# Shaping a nanobody against acetophenone carboxylase beta subunit

Target, acetophenone carboxylase beta subunit: MSTTYEREIITEYLEIDLQTETWRCRRCDHEIGPARDAYKRGLLLYDRDPREIYDAKIDAAYSYAPDPEWCRIVECCCPGCGTQVEVEYLPPGHPISNDIELDIDALKARQLAARSAAADEEN

Starting nanobody, numbered sequentially along its chain: EVQLVESGGGVVQPGRSLRLSCAASGFTLSDYVMHWVRQAPGKGLEWIGNIFEGGKTYYNPSLKSLVTISRDDSTNTLYLQMNSLRAEDTAIYYCARGLHPDRFYYFYDDLYWGKGTLVTVSS

This is the structural model for those sequences.
Amino acid sequence: MSTTYEREIITEYLEIDLQTETWRCRRCDHEIGPARDAYKRGLLLYDRDPREIYDAKIDAAYSYAPDPEWCRIVECCCPGCGTQVEVEYLPPGHPISNDIELDIDALKARQLAARSAAADEEN
Amino acid sequence: EVQLVESGGGVVQPGRSLRLSCAASGFTLSDYVMHWVRQAPGKGLEWIGNIFEGGKTYYNPSLKSLVTISRDDSTNTLYLQMNSLRAEDTAIYYCARGLHPDRFYYFYDDLYWGKGTLVTVSS
Repeated sequence: MSTTYEREIITEYLEIDLQTETWRCRRCDHEIGPARDAYKRGLLLYDRDPREIYDAKIDAAYSYAPDPEWCRIVECCCPGCGTQVEVEYLPPGHPISNDIELDIDALKARQLAARSAAADEEN
Repeated sequence: EVQLVESGGGVVQPGRSLRLSCAASGFTLSDYVMHWVRQAPGKGLEWIGNIFEGGKTYYNPSLKSLVTISRDDSTNTLYLQMNSLRAEDTAIYYCARGLHPDRFYYFYDDLYWGKGTLVTVSS
């Protein structure tokens, strides 16, 4: 008797393969890392200079770029295809957020419950 | 002071194997996700793979059969084993430090990359 699970779509760029318990990039199916760990740990992180993104040359009289002393921009990119999965705008000293925490066992149980409900309806 | 020093590069004949080292100091290597990345002449960066603090490894699918990432916690050293080397494996090889599991604390200096070690595959 084997148990199989469907993949769970989490965001536009992320899904979880519950069978292998791994985070997956939805663009290229790159295996990012363990689903029970934060997905950002398996991504490539780039600490961007805000002035590169909000270039003062767009408005030469004034800059709309955040002050680097007040804002960090951290891009979190898929190693397989380079897709930006997430971007964080953080104050200095603020940790990278763990913004998606999922109960993998609960997700699995929910799928099994849905199967049992579907089977009961057929009868 | 955080340092990553790659070594083991050089000129090697096609079909041979080579093991690269990345000696880490100023931090405990096994507390972080560690990456290997390479850059061939005139090309962009290509991610090779990573290793998580528990020892689980993830690889670029196009290189998976040719490379193995490991580490020795007693010497605080990361390794990249490369087999069946080809001319297209000529590149500068870098190790890079990723996120710490416990804090999601931002990495001051912290997308830290070594200076690289050159591998030239030539007959």

All structures and binding outcomes here are computed predictions, not laboratory measurements.

## CDR1 and the first half of CDR3

Problem 1: What do glutamine in place of the binder's Val33 (CDR1) and isoleucine in place of its Leu99 (CDR3) do?

Solution: Predicted affinity decreases, so the start remains the working design. Both original residues lie against target Arg41, with Leu99 also reaching the target's Lys40, Leu45 and Ile96. The variant cannot be placed reliably, and this trial cannot separate the swaps.

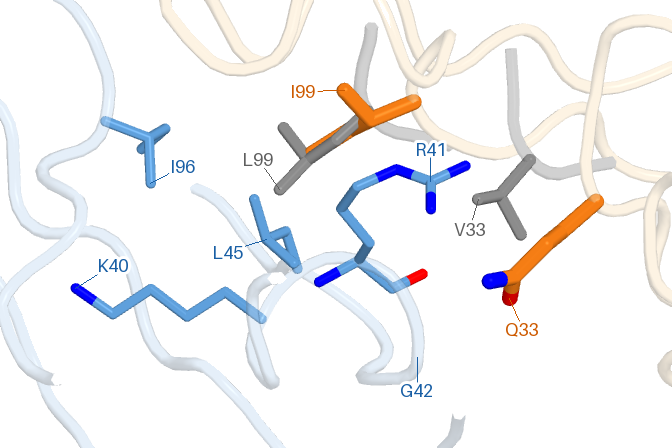
Glutamine at 33 and isoleucine at 99 near target Lys40, Arg41 and Leu45, with old side chains gray, new ones orange and target residues blue. These views use one predicted model apiece and draw its polar contacts as dashes; the text counts only contacts that most of the models share.

Problem 2: How does tyrosine in place of binder Phe104, in CDR3, fare?

Solution: It scores level with the working design and is set aside. Phenylalanine contacts target Ala38, Ile96 and Asn98, while tyrosine holds no lasting contact, suggesting that those interactions contribute little.

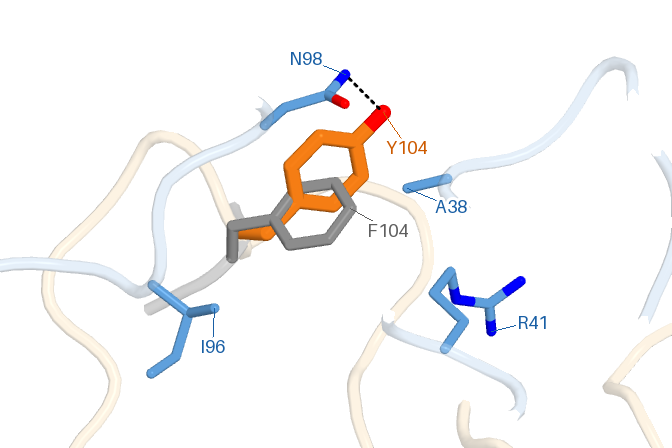
Tyrosine in place of Phe104, near target Ala38, Ile96 and Asn98.

Problem 3: What about aspartate in place of binder Phe104?

Solution: Predicted affinity increases, and the swap is kept. Like tyrosine, aspartate finds no stable partner, so contacts do not explain the gain. A small charged group may simply suit an exposed position.

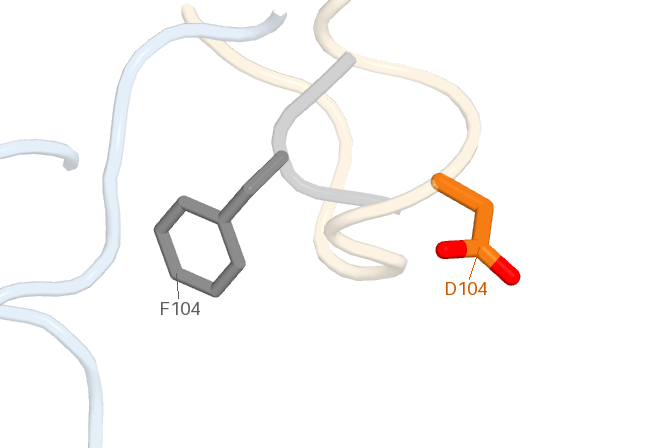
Aspartate in place of Phe104, with the old binder overlaid on the new pose.

Problem 4: What does glutamine in place of binder Val33 do alone?

Solution: It is expected to hurt badly and is dropped. Valine rests against target Arg41, whereas the glutamine variant has no dependable placement. A longer, polar side chain probably fits poorly there.

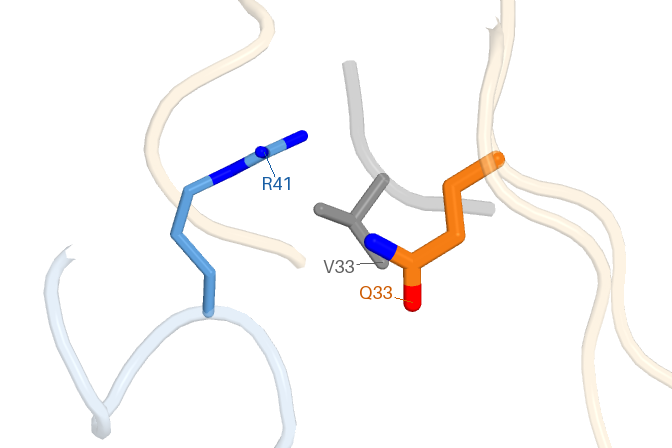
Glutamine in place of Val33, beside target Arg41.

## CDR2, position 35 and the span of CDR3

Problem 5: What follows from glutamine in place of the binder's Tyr58 (CDR2) and valine in place of its Phe107 (CDR3)?

Solution: Predicted affinity is essentially unchanged, and neither is kept. Glutamine trades ring contacts with target Glu31 and Gly33 for a hydrogen bond to that glutamate's backbone. Valine loses a faint contact with target Pro95. The binder shifts, with gains and losses elsewhere that may cancel.

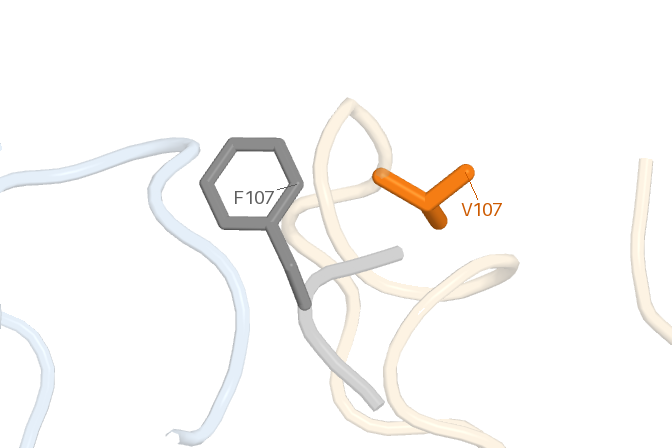
Valine in place of Phe107, with the old binder overlaid on the new pose.

Problem 6: What happens in CDR3 with phenylalanine in place of both Asp104 and Leu111?

Solution: This better predicted binder becomes the working design. Position 104 stays free of persistent contacts, while 111 moves from target Leu45 and Tyr46 to Leu44 and Leu45. Binder Val37 also gains target Leu44, and binder Leu99 gains target Ile96. A broad ring plausibly suits this hydrophobic strand, though this trial isolates neither swap.

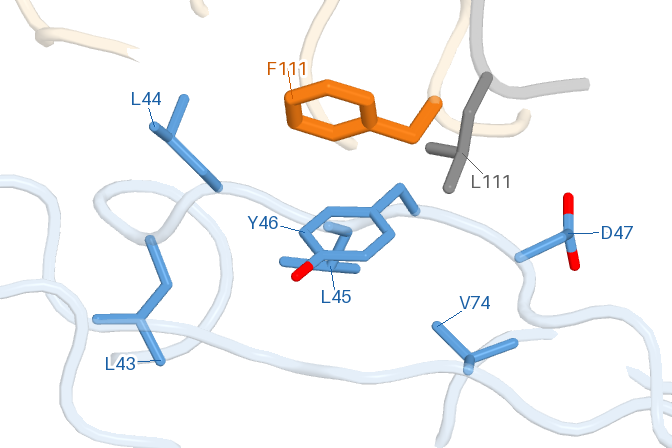
Phenylalanine in place of Leu111, near target Leu44, Leu45 and Tyr46.

Problem 7: How does asparagine in place of binder His35, in CDR1, compare?

Solution: It scores below the working design, so histidine stays. The histidine ring sits against target Leu44; asparagine only grazes it, and the binder shifts. The smaller amide probably covers the leucine less well.

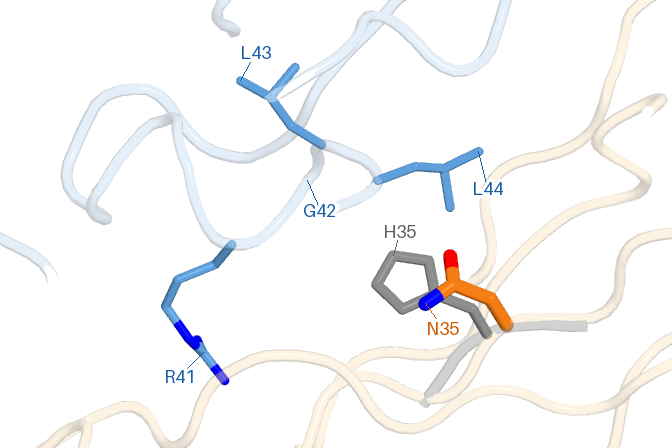
Asparagine in place of His35, near target Arg41 and Leu44.

Problem 8: What about histidine in place of the binder's Phe52 (CDR2), with isoleucine in place of its Phe111?

Solution: Predicted affinity decreases sharply, and both are discarded. Phe52 covers the target's Gly33, Pro34 and Arg41, and Phe111 covers its Leu44 and Leu45. Without these two hydrophobic rings no convincing complex emerges, and either loss could be responsible.

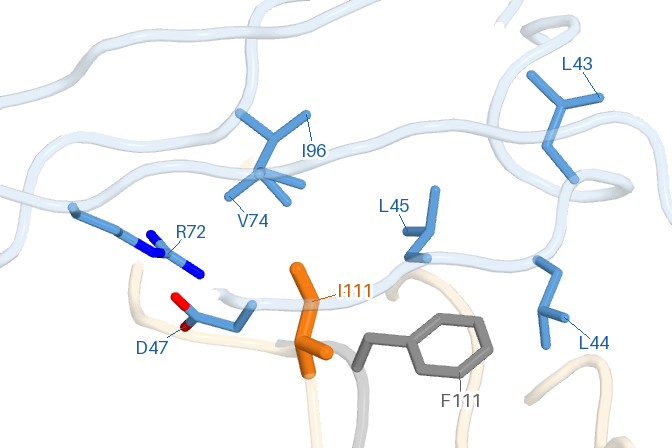
Isoleucine in place of Phe111, near target Leu44 and Leu45.

Problem 9: What does lysine in place of binder Phe52 do?

Solution: It is expected to reduce affinity greatly, so phenylalanine stays. The variant's placement is uncertain. Lysine removes a flat surface from target Gly33 and Pro34, and its positive charge may repel target Arg41.

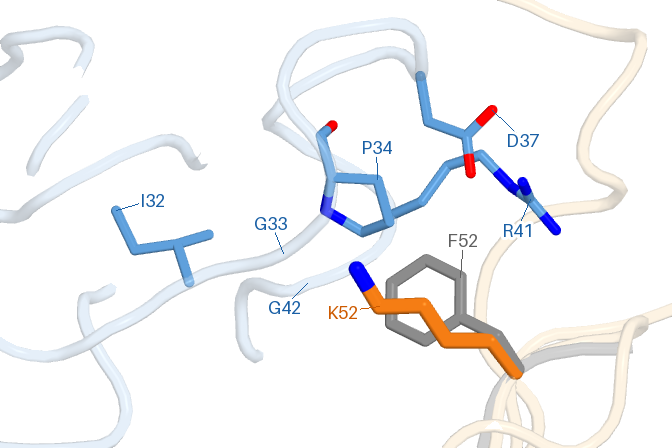
Lysine in place of Phe52, overlaid on the earlier pose near target Gly33, Pro34 and Arg41.

Problem 10: How does CDR3 respond to proline in place of Leu99 and serine in place of His100?

Solution: The pair is expected to enhance affinity and joins the working design. Proline nestles against target Lys40, Arg41 and Leu45, giving up leucine's contact with target Ile96 and backbone hydrogen bond to Arg41. Serine, like histidine, only brushes that arginine, and binder Arg103 loses its salt bridge to target Glu101. These contacts do not explain the gain; proline may stiffen the loop, but either swap could matter.

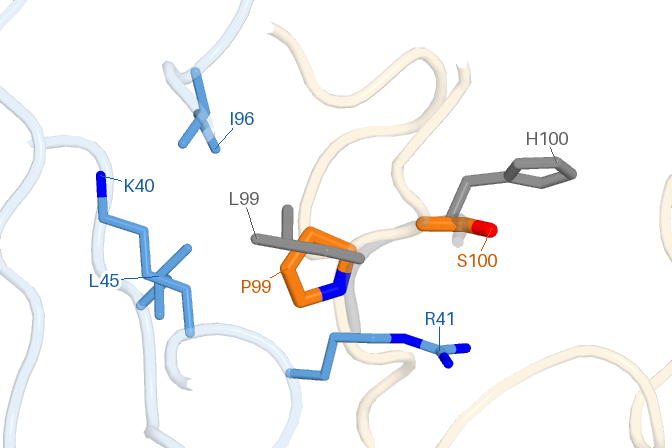
Proline at 99 and serine at 100, near target Lys40, Arg41 and Leu45.

## Position 33 and the second half of CDR3

Problem 11: What comes of leucine in place of the binder's Val33 and tyrosine in place of its Phe107?

Solution: The variant scores far below the working design and is dropped. Leucine still meets target Arg41, but tyrosine loses light contacts along the target's Pro95 to Asn98 loop. The binder shifts: despite new contacts elsewhere, its His35 and Val37 leave target Leu44, and its Lys56 loses a salt bridge to target Glu31. Extra bulk at either position may displace it.

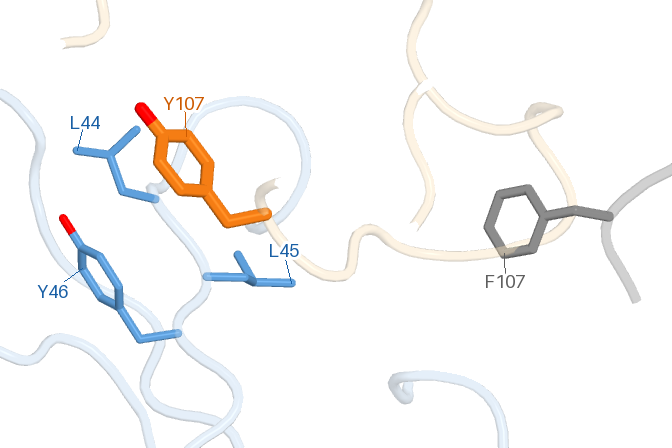
Tyrosine in place of Phe107, with the old binder overlaid on the new pose, near target Leu44, Leu45 and Tyr46.

Problem 12: What if tyrosine in place of binder Phe107 accompanies leucine in place of Phe111?

Solution: This is a much poorer predicted binder, and neither swap is kept. No trustworthy arrangement emerges. Removing the ring from target Leu44 and Leu45 could be costly, as could adding a hydroxyl near the target's Pro95 loop.

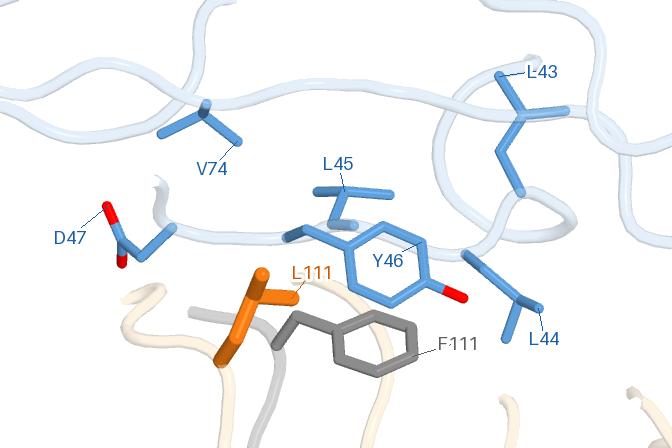
Leucine in place of Phe111, near target Leu44 and Leu45.

Problem 13: And serine in place of binder Phe104, with leucine in place of Phe111?

Solution: Predicted affinity decreases steeply, leaving the working design unchanged. Serine adds a backbone hydrogen bond with target Asn98. Leucine reaches target Leu45, Tyr46 and Ile96 but misses Leu44, and binder Pro101 leaves target Arg41. New contacts from binder residues 106 to 108 apparently cannot compensate.

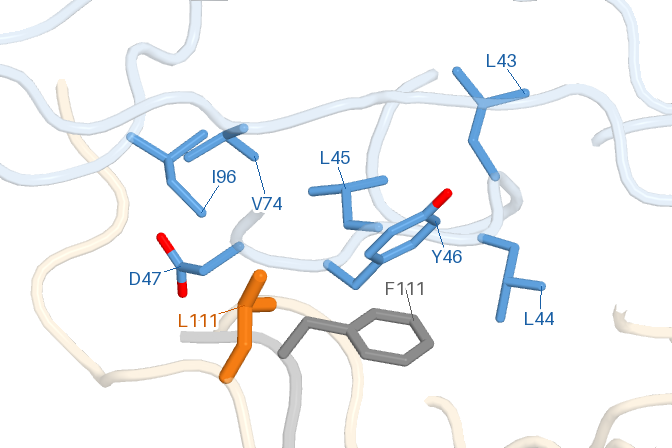
Leucine in place of Phe111, near target Leu45, Tyr46 and Ile96.

Problem 14: How do glutamate in place of the binder's Val33 and threonine in place of its Phe107 fare?

Solution: Together they are expected to hurt severely and are discarded. Glutamate could in principle pair with valine's neighbour, target Arg41, but no reliable complex supports this. Burying its charge, or losing the ring that skims the target's Pro95 loop, may be the cost.

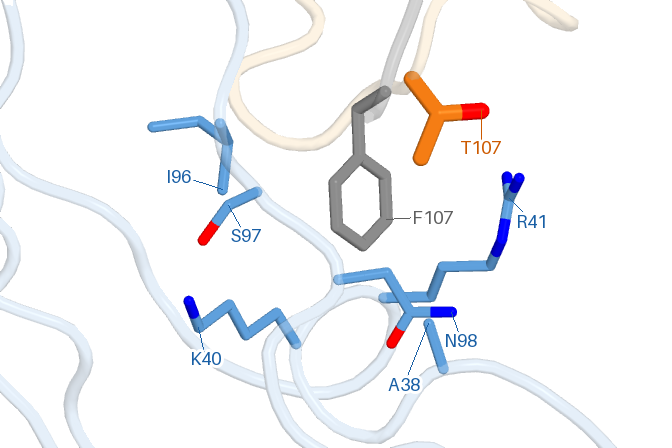
Threonine in place of Phe107, near target Arg41, Ile96 and Asn98.

Problem 15: What does leucine in place of binder Phe111 do by itself?

Solution: It scores far below the working design, so phenylalanine stays. Leucine retains target Leu45 but loses Leu44, which binder Val37 also releases. Hydrogen bonds from binder Tyr58 and Trp113 disappear, although binder Asp109 gains one to target Arg72. This isolates the value of Phe111, whose ring seems to support the surrounding interface.

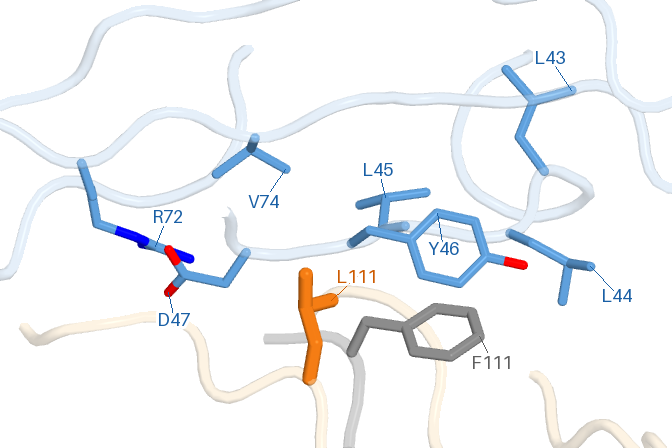
Leucine in place of Phe111, near target Leu44, Leu45 and Arg72.

## Around the target's Glu31, Arg41 and Arg72

Problem 16: What happens with tryptophan in place of the binder's Tyr58 and glutamate in place of its Pro99?

Solution: The pair is expected to reduce affinity greatly and is dropped. The binder sits differently, with tryptophan against target Trp70 and Pro92 and tyrosine's hydrogen bond to target Glu31 gone. Glutamate keeps none of proline's contacts with target Lys40, Arg41 and Leu45. Either bulk or charge could drive the rearrangement.

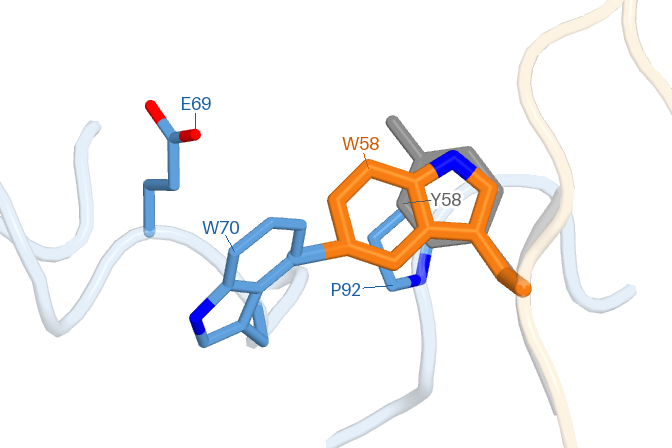
Tryptophan in place of Tyr58, with the old binder overlaid on the new pose, near target Trp70 and Pro92.

Problem 17: How does glutamate in place of binder Asp110, in CDR3, compare?

Solution: It gives a poorer predicted binder, so aspartate stays. Glutamate preserves the salt bridge to target Arg72 and also touches target Ile96, hydrogen bonding to its backbone. The contacts leave the decline unexplained.

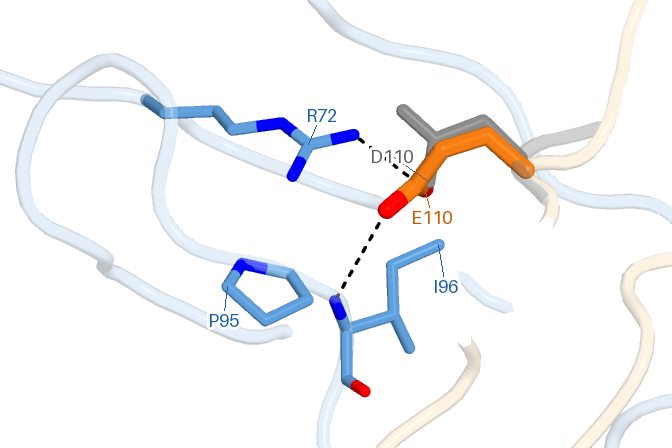
Glutamate in place of Asp110, near target Arg72 and Ile96.

Problem 18: What about tryptophan in place of the binder's Tyr32 (CDR1), with phenylalanine in place of its Tyr58?

Solution: Predicted affinity decreases, and neither is kept. Either ring at 32 merely skims target Arg41. Phenylalanine lies along target Glu31, Gly33 and Pro34 but cannot hydrogen bond to the glutamate, which also loses its salt bridge with binder Lys56. These polar losses are a plausible cause, though the swaps are not separated.

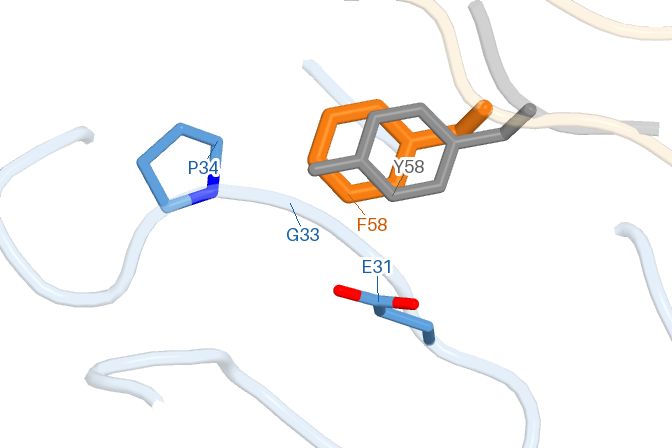
Phenylalanine in place of Tyr58, near target Glu31, Gly33 and Pro34.

## The whole interface

The best design comes from trial 10: EVQLVESGGGVVQPGRSLRLSCAASGFTLSDYVMHWVRQAPGKGLEWIGNIFEGGKTYYNPSLKSLVTISRDDSTNTLYLQMNSLRAEDTAIYYCARGPSPDRFYYFYDDFYWGKGTLVTVSS

With Pro99, Ser100 and Phe111, it scores far above the start, and its interface is predicted with moderate confidence.

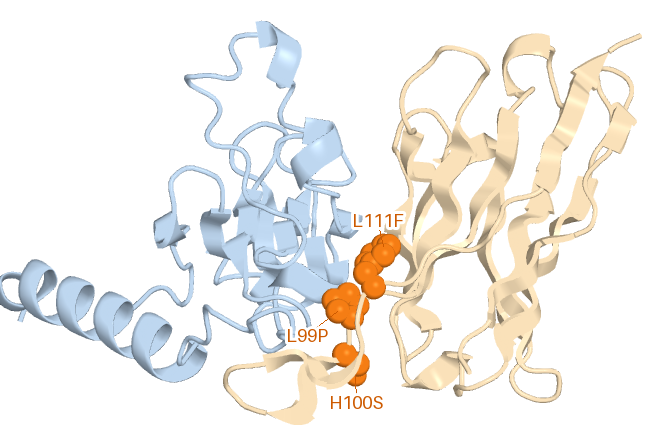
The final complex, with the target pale blue, the binder pale orange and side chains that differ from the start as orange spheres.

The predictions favor covering the target's hydrophobic Leu44 and Leu45. Binder Phe111 spans both, backed by the binder's His35, Val37 and Trp47 at the first leucine and a hydrogen bond from its Trp113 to the backbone of the second.

Around target Arg41, they favor the binder's compact Val33, Pro99 and Pro101, with its Glu53 supplying a salt bridge. Binder Phe52 offers a flat ring to target Gly33 and Pro34. Polar partners complete the site: binder Tyr58 and Lys56 for target Glu31, and the short acid Asp110 for target Arg72.

They disfavor glutamine at binder position 33, asparagine at 35, lysine at 52, glutamate at 110 and leucine at 111. Other long side chains at 33 also look risky, though they appear only in paired swaps.